Engineer: A helical phenylalanine stands out in this site on ferrous iron transport protein A, from Bacillota, and the binder is a nanobody.
Target sequence: MTLDQAQRGQVLQIRDIKEQRMRVQALRFGLTPGCTIQCVETLPAGPVIVRRNRQELALGRGLARLVVVEPAAAEDSGRS
Starting nanobody: QVQLVESGGGSVQAGGSLRLSCAASGSTLSSYTVGWFRQAPGKEREGVAALIGDGDSTYYANSVKGRFTVSLDNAKNTVYLQMNSLKPEDTALYYCAAVDGLIGSVGNTGFYDYWGQGTQVTVSA

Predicted complex (target, then binder):
């Protein structure tokens, strides 16, 4: 699925970012394939808010549609 | 290359309003994320608000939610920060900052490539 389809509270792993320009932008914020992020909030026609390394980032829908993610199966939230 | 110039600062009594402007040249702000930051004397620069360039998506620090509004005028290539219900603790040097693309952070100044010179806002009790 793509990041624009995420739901609030989901923990996701980035698999790919479909365009090189968007990969470069995302890299500056620490978003690369293999990263784990948490979807903090979604707005129906607005940005997707994620948390990475205790930083909250706002991704516009144009970028979020290009970020391929998968659910992270046994991730954080007090899990050891 | 983007150049940013802030304006609209000044002195106002508590409860008053000011509108700050961040005028850009060199590139259109609609493709940029623009953040507003402020720095009070003796404090670290803190994020206030941000506007994501692919729409009217906005973020506000909790201390300013409901009082401040950020907007973009594409025709003037200018981002505004409307500040209402101002408090003495809003006194600071206000900066706009920009980064190319569809990502922004309210709290991390290191992600922005272009900065304005700052405009002073003083709110008296």
């Amino acid at each position: 699925m793509t990041l624009d389809q995420a739901q609030r509270g989901q923990v996701l792993q980035i698999r790919d970012i479909k365009e090189q320009r968007m990969r470069v932008q995302a890299l500056r914020f620490g978003l690369t394939p293999g990263c784990t992020i948490q979807c903090v909030e979604t707005l129906p026609a607005g940005p997707v808010i994620v948390r990475r390394n205790r930083q909250e980032l706002a991704l516009g829908r144009g970028l979020a549609r290009l970020v391929v993610v998968e659910p992270a199966a046994a991730e954080d939230s007090g899990r050891s | 290359q983007v150049q940013l110039v802030e304006s609209g600062g000044g002195s106002v009594q508590a409860g008053g309003s000011l509108r700050l402007s961040c005028a850009a040249s060199g590139s259109t702000l609609s493709s940029y994320t623009v953040g507003w930051f402020r720095q009070a004397p003796g404090k670290e620069r803190e994020g206030v608000a941000a506007l994501i360039g692919d729409g009217d998506s906005t973020y506000y620090a909790n201390s300013v939610k409901g009082r401040f509004t950020v907007s973009l005028d594409n025709a003037k290539n200018t981002v505004y920060l409307q500040m209402n219900s101002l408090k003495p603790e809003d006194t600071a040097l206000y900066y706009c900052a920009a980064v190319d693309g569809l990502i922004g952070s309210v709290g991390n100044t290191g992600f922005y490539d272009y900065w304005g010179q700052g405009t002073q806002v003083t709110v008296s009790a």
With residues numbered sequentially rather than by an antibody scheme, how do the two meet?

Analyst: That residue is target Phe29, and CDR3 covers it with Ile103 and Phe111. The loop also hydrogen-bonds backbone to backbone with target Ala58 and Gly60, while its Asp113 forms a salt bridge with target Arg28. CDR2 lies against target Pro47, Ile49 and Ala58. All structures and binding outcomes here are computer predictions, not measurements.

Engineer: What does Ser57Met+Ile103Phe+Phe111Met do to the starting design?

Analyst: Predicted affinity is lower. Ser57 originally rests on target Pro47, and Ile103 nestles among target Ala26, Phe29, Leu59 and Leu63. A rigid ring may fit that hydrophobic patch poorly, but the variant has no reliable pose, and any of the substitutions could be responsible.

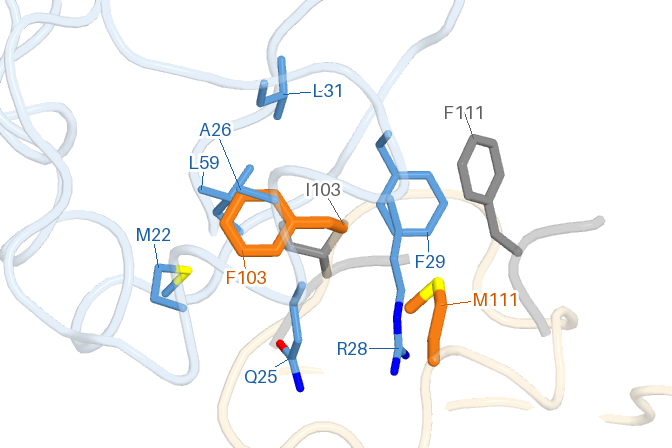
Ile103Phe and Phe111Met near target Ala26, Arg28 and Phe29, with old side chains gray, new ones orange and target residues blue. Only one of the repeated predictions is pictured each time, with dashes for its possible hydrogen bonds; some don't hold up in repeat predictions, and the text doesn't count them.

Engineer: And Tyr59Trp+Gly107Ser, one in each loop?

Analyst: Predicted binding is stronger, making this the running best. Tyr59 lies on target Ile49, whereas Trp59 lies on target Pro47. Ser107 grazes target Glu56, where glycine has no lasting contact. The broader indole plausibly covers nonpolar surface better, though the serine may contribute.

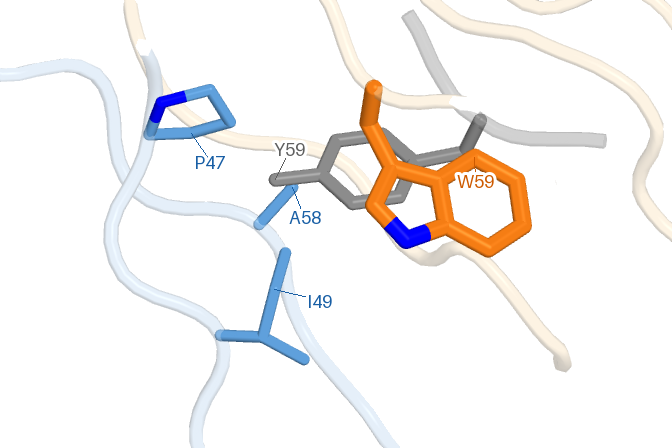
Tyr59Trp with target Pro47, Ile49 and Ala58.

Engineer: How does Val99Asn+Asp113Asn, in CDR3, compare with that?

Analyst: It is expected to reduce affinity sharply. Val99 packs against target Phe29, and Asp113 pairs with target Arg28. The amides make one position polar and the other uncharged, so both interactions may suffer, although the variant's placement is too uncertain to tell.

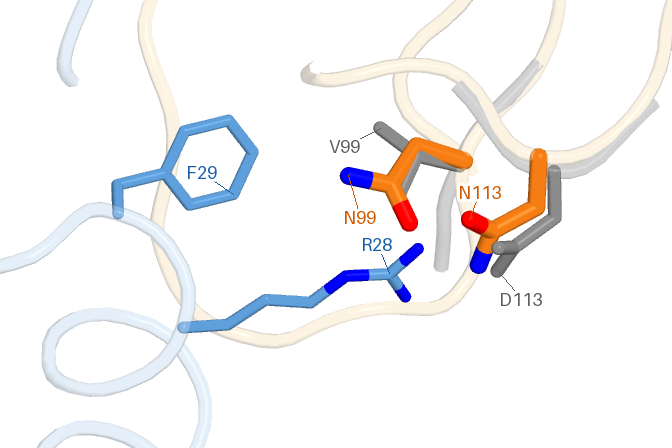
Val99Asn and Asp113Asn, laid onto the earlier design's pose, beside target Arg28 and Phe29.

Engineer: What about Asp56Gly+Gly104Ala+Phe111Val?

Analyst: Predicted affinity decreases. In the running best, Asp56 brushes target Ala45, Gly104 bonds to the backbone of target Ala58, and Phe111 touches target Phe29 and Gln55. The substitutions alter loop flexibility and remove a ring, but without a dependable pose the cause stays open.

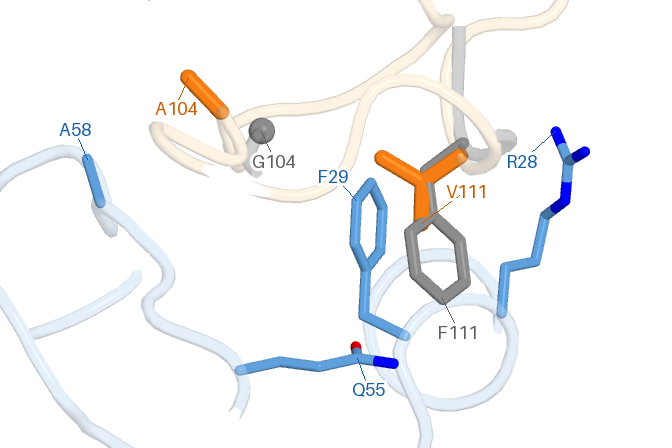
Phe111Val and Gly104Ala near target Arg28, Phe29, Gln55 and Ala58.

Engineer: Suppose CDR3 takes Leu102Ala+Gly104Ala+Val106Leu.

Analyst: That is expected to be a much stronger binder, and it becomes the running best. Ala102 gives up leucine's packing on target Met22, Gly62 and Leu63 and its bond to target Gln25, while Leu106 loses valine's faint contacts. The backbone bonds from positions 102 and 104 to target Gly60 and Ala58 survive. Binder Trp59 gains target Glu56, Leu57 and Ala58, although Ile52, Ser57 and Val99 each lose some packing. The loops may settle better against the target's strand, but no single substitution can take the credit.

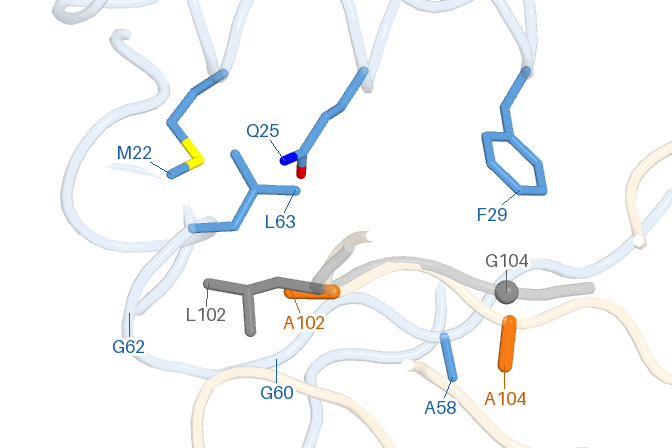
Leu102Ala and Gly104Ala with target Met22, Gln25, Ala58, Gly60 and Leu63.

Engineer: From there, what does Trp59Tyr+Ala102Gly do?

Analyst: Predicted binding is weaker. Tyr59 keeps target Ile49 and Ala58, but loses target Leu57 and trades packing on target Glu56 for a hydrogen bond. Gly102 retains the bond to target Gly60. Less aromatic coverage or a floppier CDR3 could explain the decline.

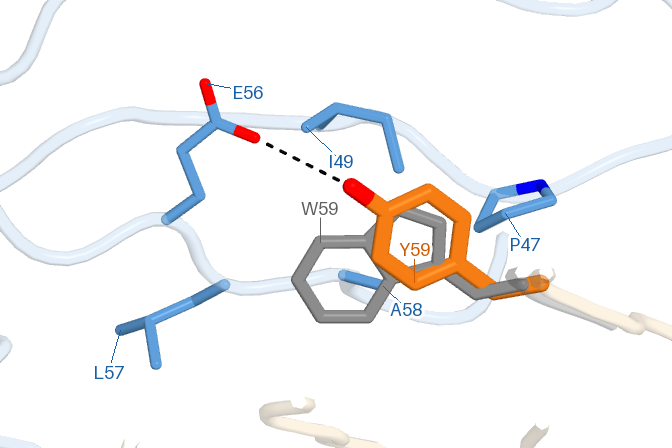
Trp59Tyr against target Ile49, Glu56, Leu57 and Ala58.

Engineer: And Trp59Phe+Ile103Leu+Ser105Asp?

Analyst: Predicted affinity falls steeply, with no trustworthy pose. Phenylalanine offers the target's strand less surface than tryptophan, and leucine branches differently from the isoleucine in the hydrophobic patch. Ser105 skims target Phe29, Glu56 and Leu57, so aspartate there might be repelled by the glutamate. Any of these could matter.

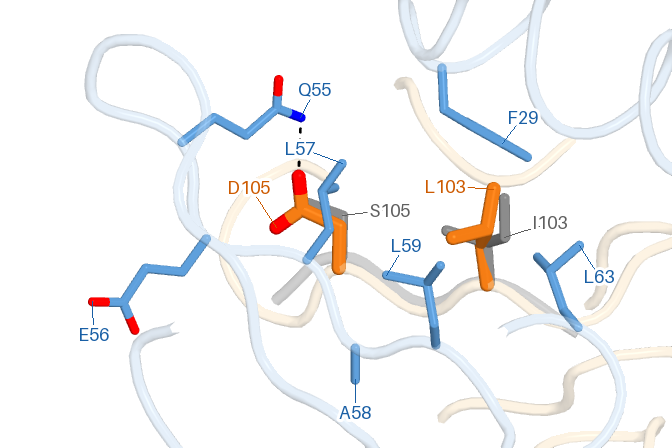
Ile103Leu and Ser105Asp among target Phe29, Glu56, Leu57, Leu59 and Leu63.

Engineer: How does Thr58Ser+Ala104Ser+Ser107Tyr fare?

Analyst: It is expected to be a far weaker binder, and its position is unresolved. In the running best, Thr58 hardly reaches target Pro47, Ser107 has no persistent contact, and Ala104 bonds to target Ala58. A hydroxyl beside that backbone pairing could be costly to bury, though this is only one possibility.

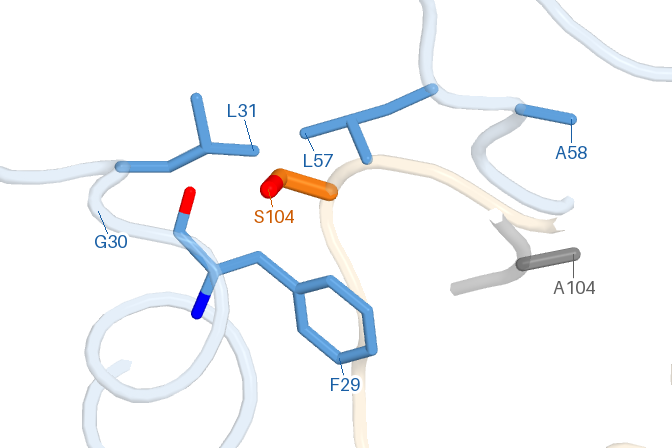
Ala104Ser, laid onto the earlier design's pose, near target Phe29, Leu57 and Ala58.

Engineer: What happens with Trp59Tyr+Ala102Leu+Phe111Leu?

Analyst: Predicted affinity is lower. Leu102 recovers its contacts with target Met22, Gln25, Gly62 and Leu63. Leu111 stays on target Phe29 and bonds through its backbone to target Arg28, and binder Asp54 bonds to the backbone of target Arg61. Yet Tyr59 again loses target Leu57, which may outweigh those additions.

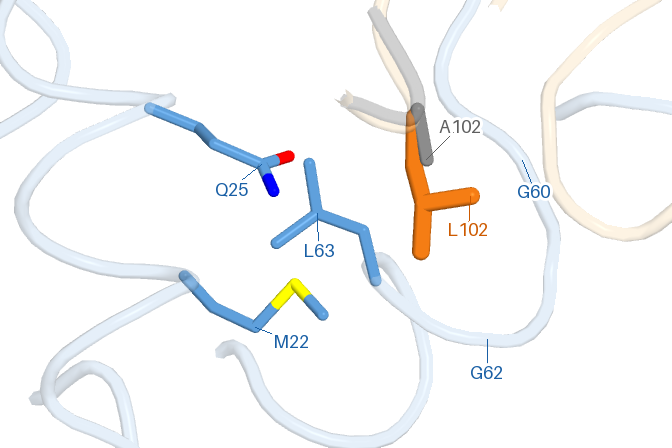
Ala102Leu beside target Met22, Gln25, Gly62 and Leu63.

Engineer: And Ser57Ile+Gly101Ala+Ser105Leu?

Analyst: This is expected to reduce affinity greatly. Ser57 sits on target Pro47, Gly101 just reaches target Gln25, and Ser105 lies near target Phe29. Each replacement is larger, so crowding is plausible, but no credible pose emerges to show where.

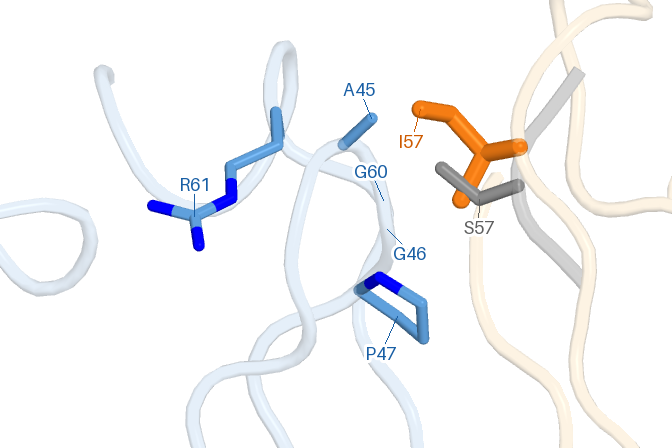
Ser57Ile near target Gly46, Pro47, Gly60 and Arg61.

Engineer: What does Trp59Tyr+Ala102Lys+Phe111Val give?

Analyst: Weaker predicted binding. Lys102 lays its chain along target Met22 and Leu63, and its backbone bonds to target Gln25 and Gly60. Val111 keeps target Phe29 and adds a backbone bond to target Arg28. Tyr59 covers less strand than tryptophan and is common to several weaker variants, making it a suspect, though never isolated.

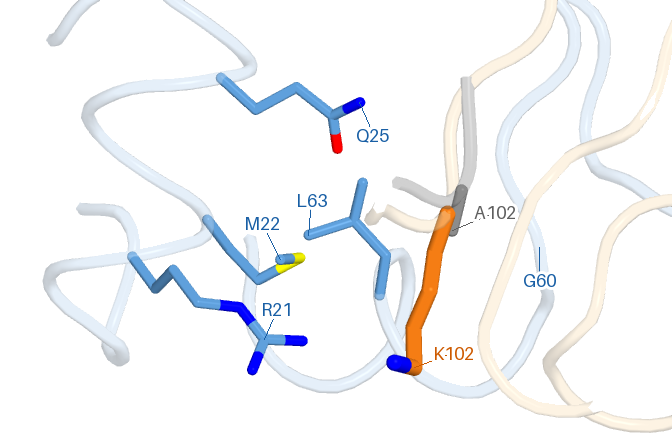
Ala102Lys with target Arg21, Met22, Gln25 and Leu63.

Engineer: How about Ser105Arg+Ser107Thr+Asp113Glu, all in CDR3?

Analyst: Predicted affinity is much lower, and the docking is uncertain. Glu113 keeps the charge that pairs with target Arg28 but lengthens its reach. Arginine could attract target Glu56, yet may be too bulky for the place Ser105 occupies. Thr107 replaces a residue with no regular contact, and its effect is unknown.

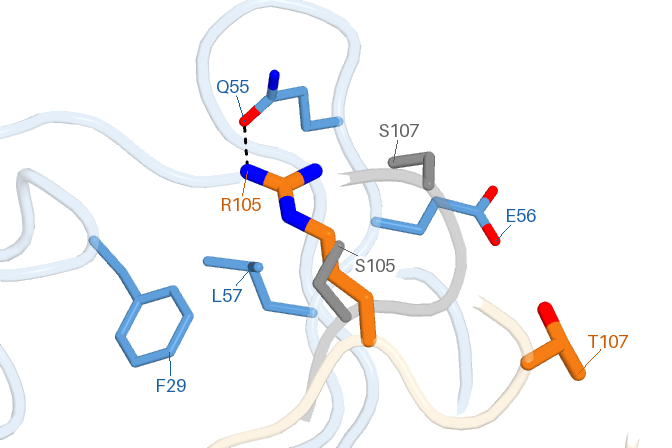
Ser105Arg and Ser107Thr near target Phe29, Gln55, Glu56 and Leu57.

Engineer: And Val99Thr+Asp113Gly?

Analyst: Predicted affinity decreases. Thr99, like valine, only brushes target Arg28, and now also target Gln25. Gly113 loses the salt bridge altogether. That seems the likeliest cost, despite new contacts from binder Asp54 to target Gly60 and Arg61.

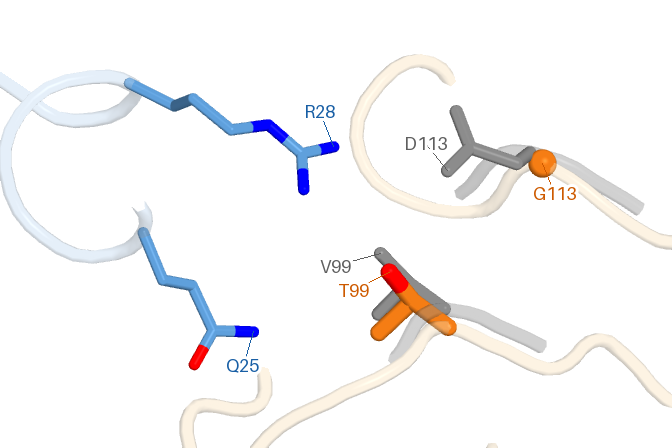
Val99Thr and Asp113Gly beside target Gln25 and Arg28.

Engineer: What does Ser57Ala do alone?

Analyst: Predicted affinity is essentially unchanged, so the running best keeps serine. Ala57 holds target Pro47 and adds target Gly46, while binder Ile103 slips off target Leu59. The serine hydroxyl appears dispensable.

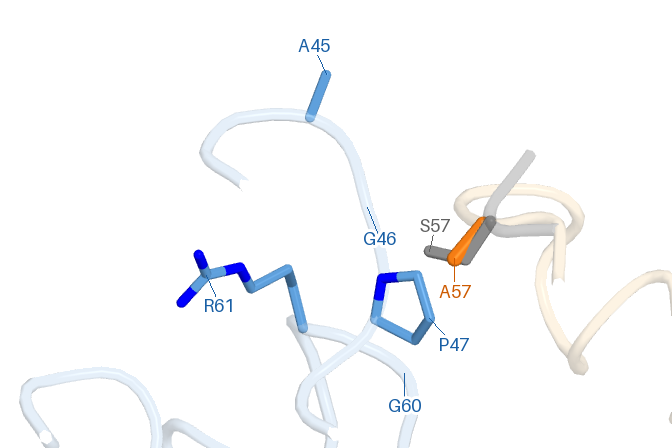
Ser57Ala near target Ala45, Gly46 and Pro47.

Engineer: And Ser57Tyr+Ser105Ala?

Analyst: It is expected to be a much weaker binder. A large ring replaces the serine against target Pro47, and position 105 loses its hydroxyl near target Glu56. Either crowding or lost polarity might be responsible, since no pose is firm enough to separate them.

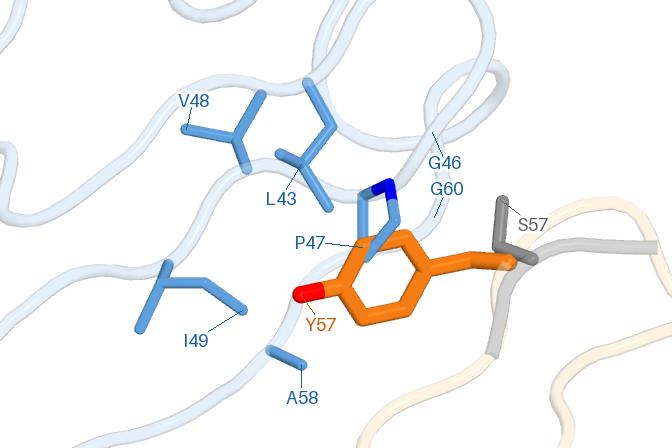
Ser57Tyr, laid onto the earlier design's pose, near target Gly46, Pro47, Ile49 and Ala58.

Engineer: What about Ser57Trp+Trp59Ile, within CDR2?

Analyst: Predicted binding is weaker. Trp57 spreads beyond target Pro47 to Ala45, Gly46 and Arg61, so a large residue can be accommodated. Ile59, however, keeps only target Ala58, losing Ile49, Glu56 and Leu57. The new coverage apparently cannot replace an indole on the strand.

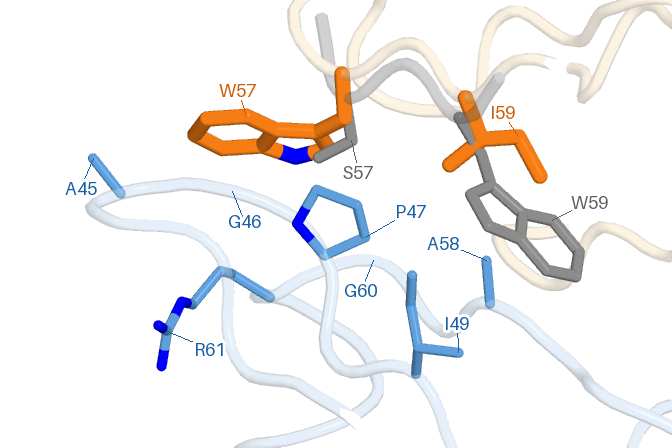
Ser57Trp and Trp59Ile with target Gly46, Pro47, Ile49, Ala58 and Arg61.

Engineer: How does Phe111Val do by itself?

Analyst: It is expected to enhance affinity, and this is the new running best. Phenylalanine packs against target Arg28 and Phe29. Valine keeps the Phe29 contact and bonds through its backbone to Arg28, which binder Val99 now packs against too. The smaller side chain may let the loop approach the helix more closely. The earlier losses with Val111 therefore probably reflect the accompanying substitutions.

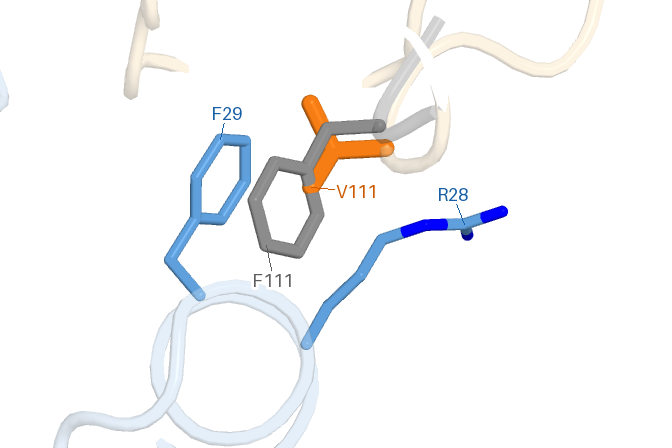
Phe111Val beside target Arg28 and Phe29.

Engineer: On that background, what does Ser57Met+Ser107Tyr do?

Analyst: Predicted affinity is lower. Met57 extends beyond target Gly46 and Pro47 to Gly60 and Arg61, and Tyr107 rests on target Gln55 and Glu56, where serine only grazes Gln55. Binder Val99 loses its packing on target Arg28. Added bulk may shift the binder, but the contacts do not clearly explain the decline.

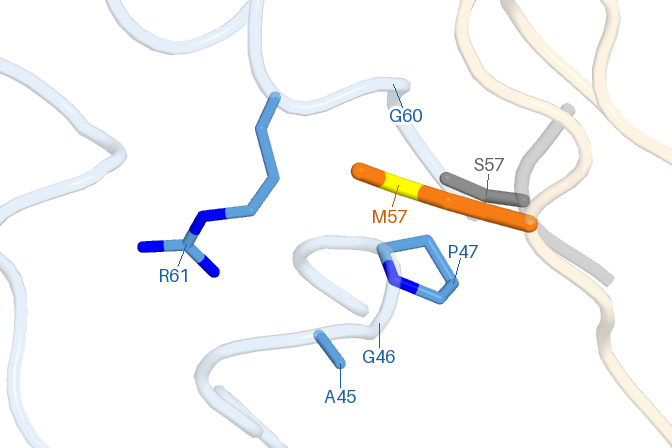
Ser57Met near target Gly46, Pro47, Gly60 and Arg61.

Engineer: And Ser57Gly?

Analyst: Predicted binding stays about level, so serine remains. Gly57 leaves target Gly46 and scarcely meets target Pro47, while binder Asp56 gains packing on target Gly60 and a bond to the backbone of target Gly62. These changes may offset each other.

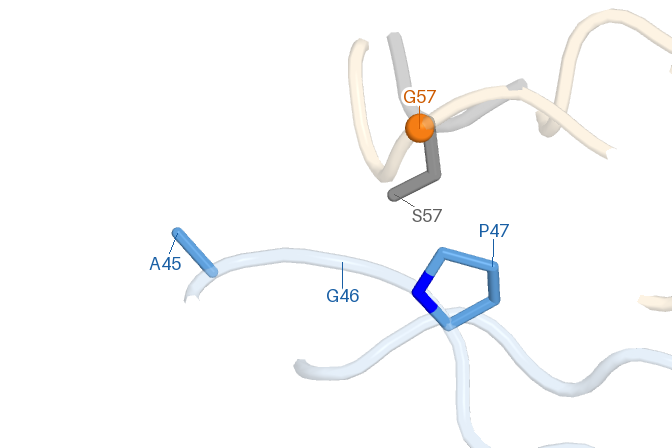
Ser57Gly near target Ala45, Gly46 and Pro47.

Engineer: Which design is best overall?

Analyst: The one carrying Tyr59Trp+Leu102Ala+Gly104Ala+Val106Leu+Gly107Ser+Phe111Val. Its predicted affinity is far higher than the starting design's, and its interface is confidently modelled.
Final nanobody: QVQLVESGGGSVQAGGSLRLSCAASGSTLSSYTVGWFRQAPGKEREGVAALIGDGDSTWYANSVKGRFTVSLDNAKNTVYLQMNSLKPEDTALYYCAAVDGAIASLSNTGVYDYWGQGTQVTVSA

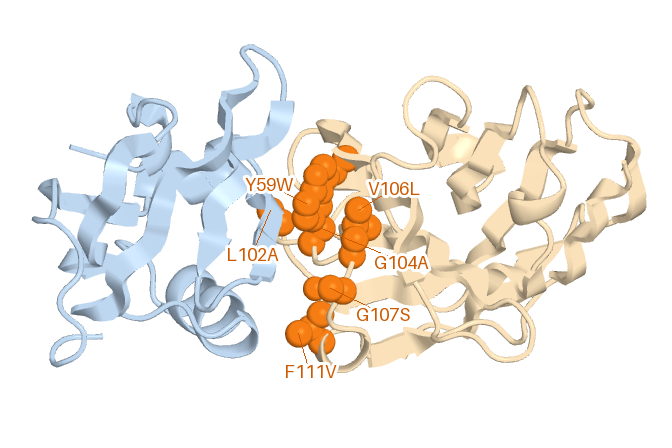
The final complex, with the target pale blue, the binder pale orange and side chains that differ from the start as orange spheres.

Engineer: So what does this target want from a binder?

Analyst: The predictions favor a CDR3 that pairs its backbone with target Gly60 and Ala58, using alanines at 102 and 104, and sets Ile103 among target Ala26, Phe29, Leu59 and Leu63. Around target Arg28, they favor Asp113 for the salt bridge and compact, nonpolar valines at 99 and 111. In CDR2, they favor a broad Trp59 across target Ile49, Glu56, Leu57 and Ala58, with Ile52 against target Pro47 and Ala58. At binder position 57, serine, alanine and glycine serve about equally.

They disfavor variants that shrink Trp59, enlarge position 57, or replace Ile103, Ser105 or Asp113. Those substitutions all come in combinations, so each warning is tentative. Extra contacts alone, as longer side chains make at 57 and 102, are no assurance of stronger predicted binding.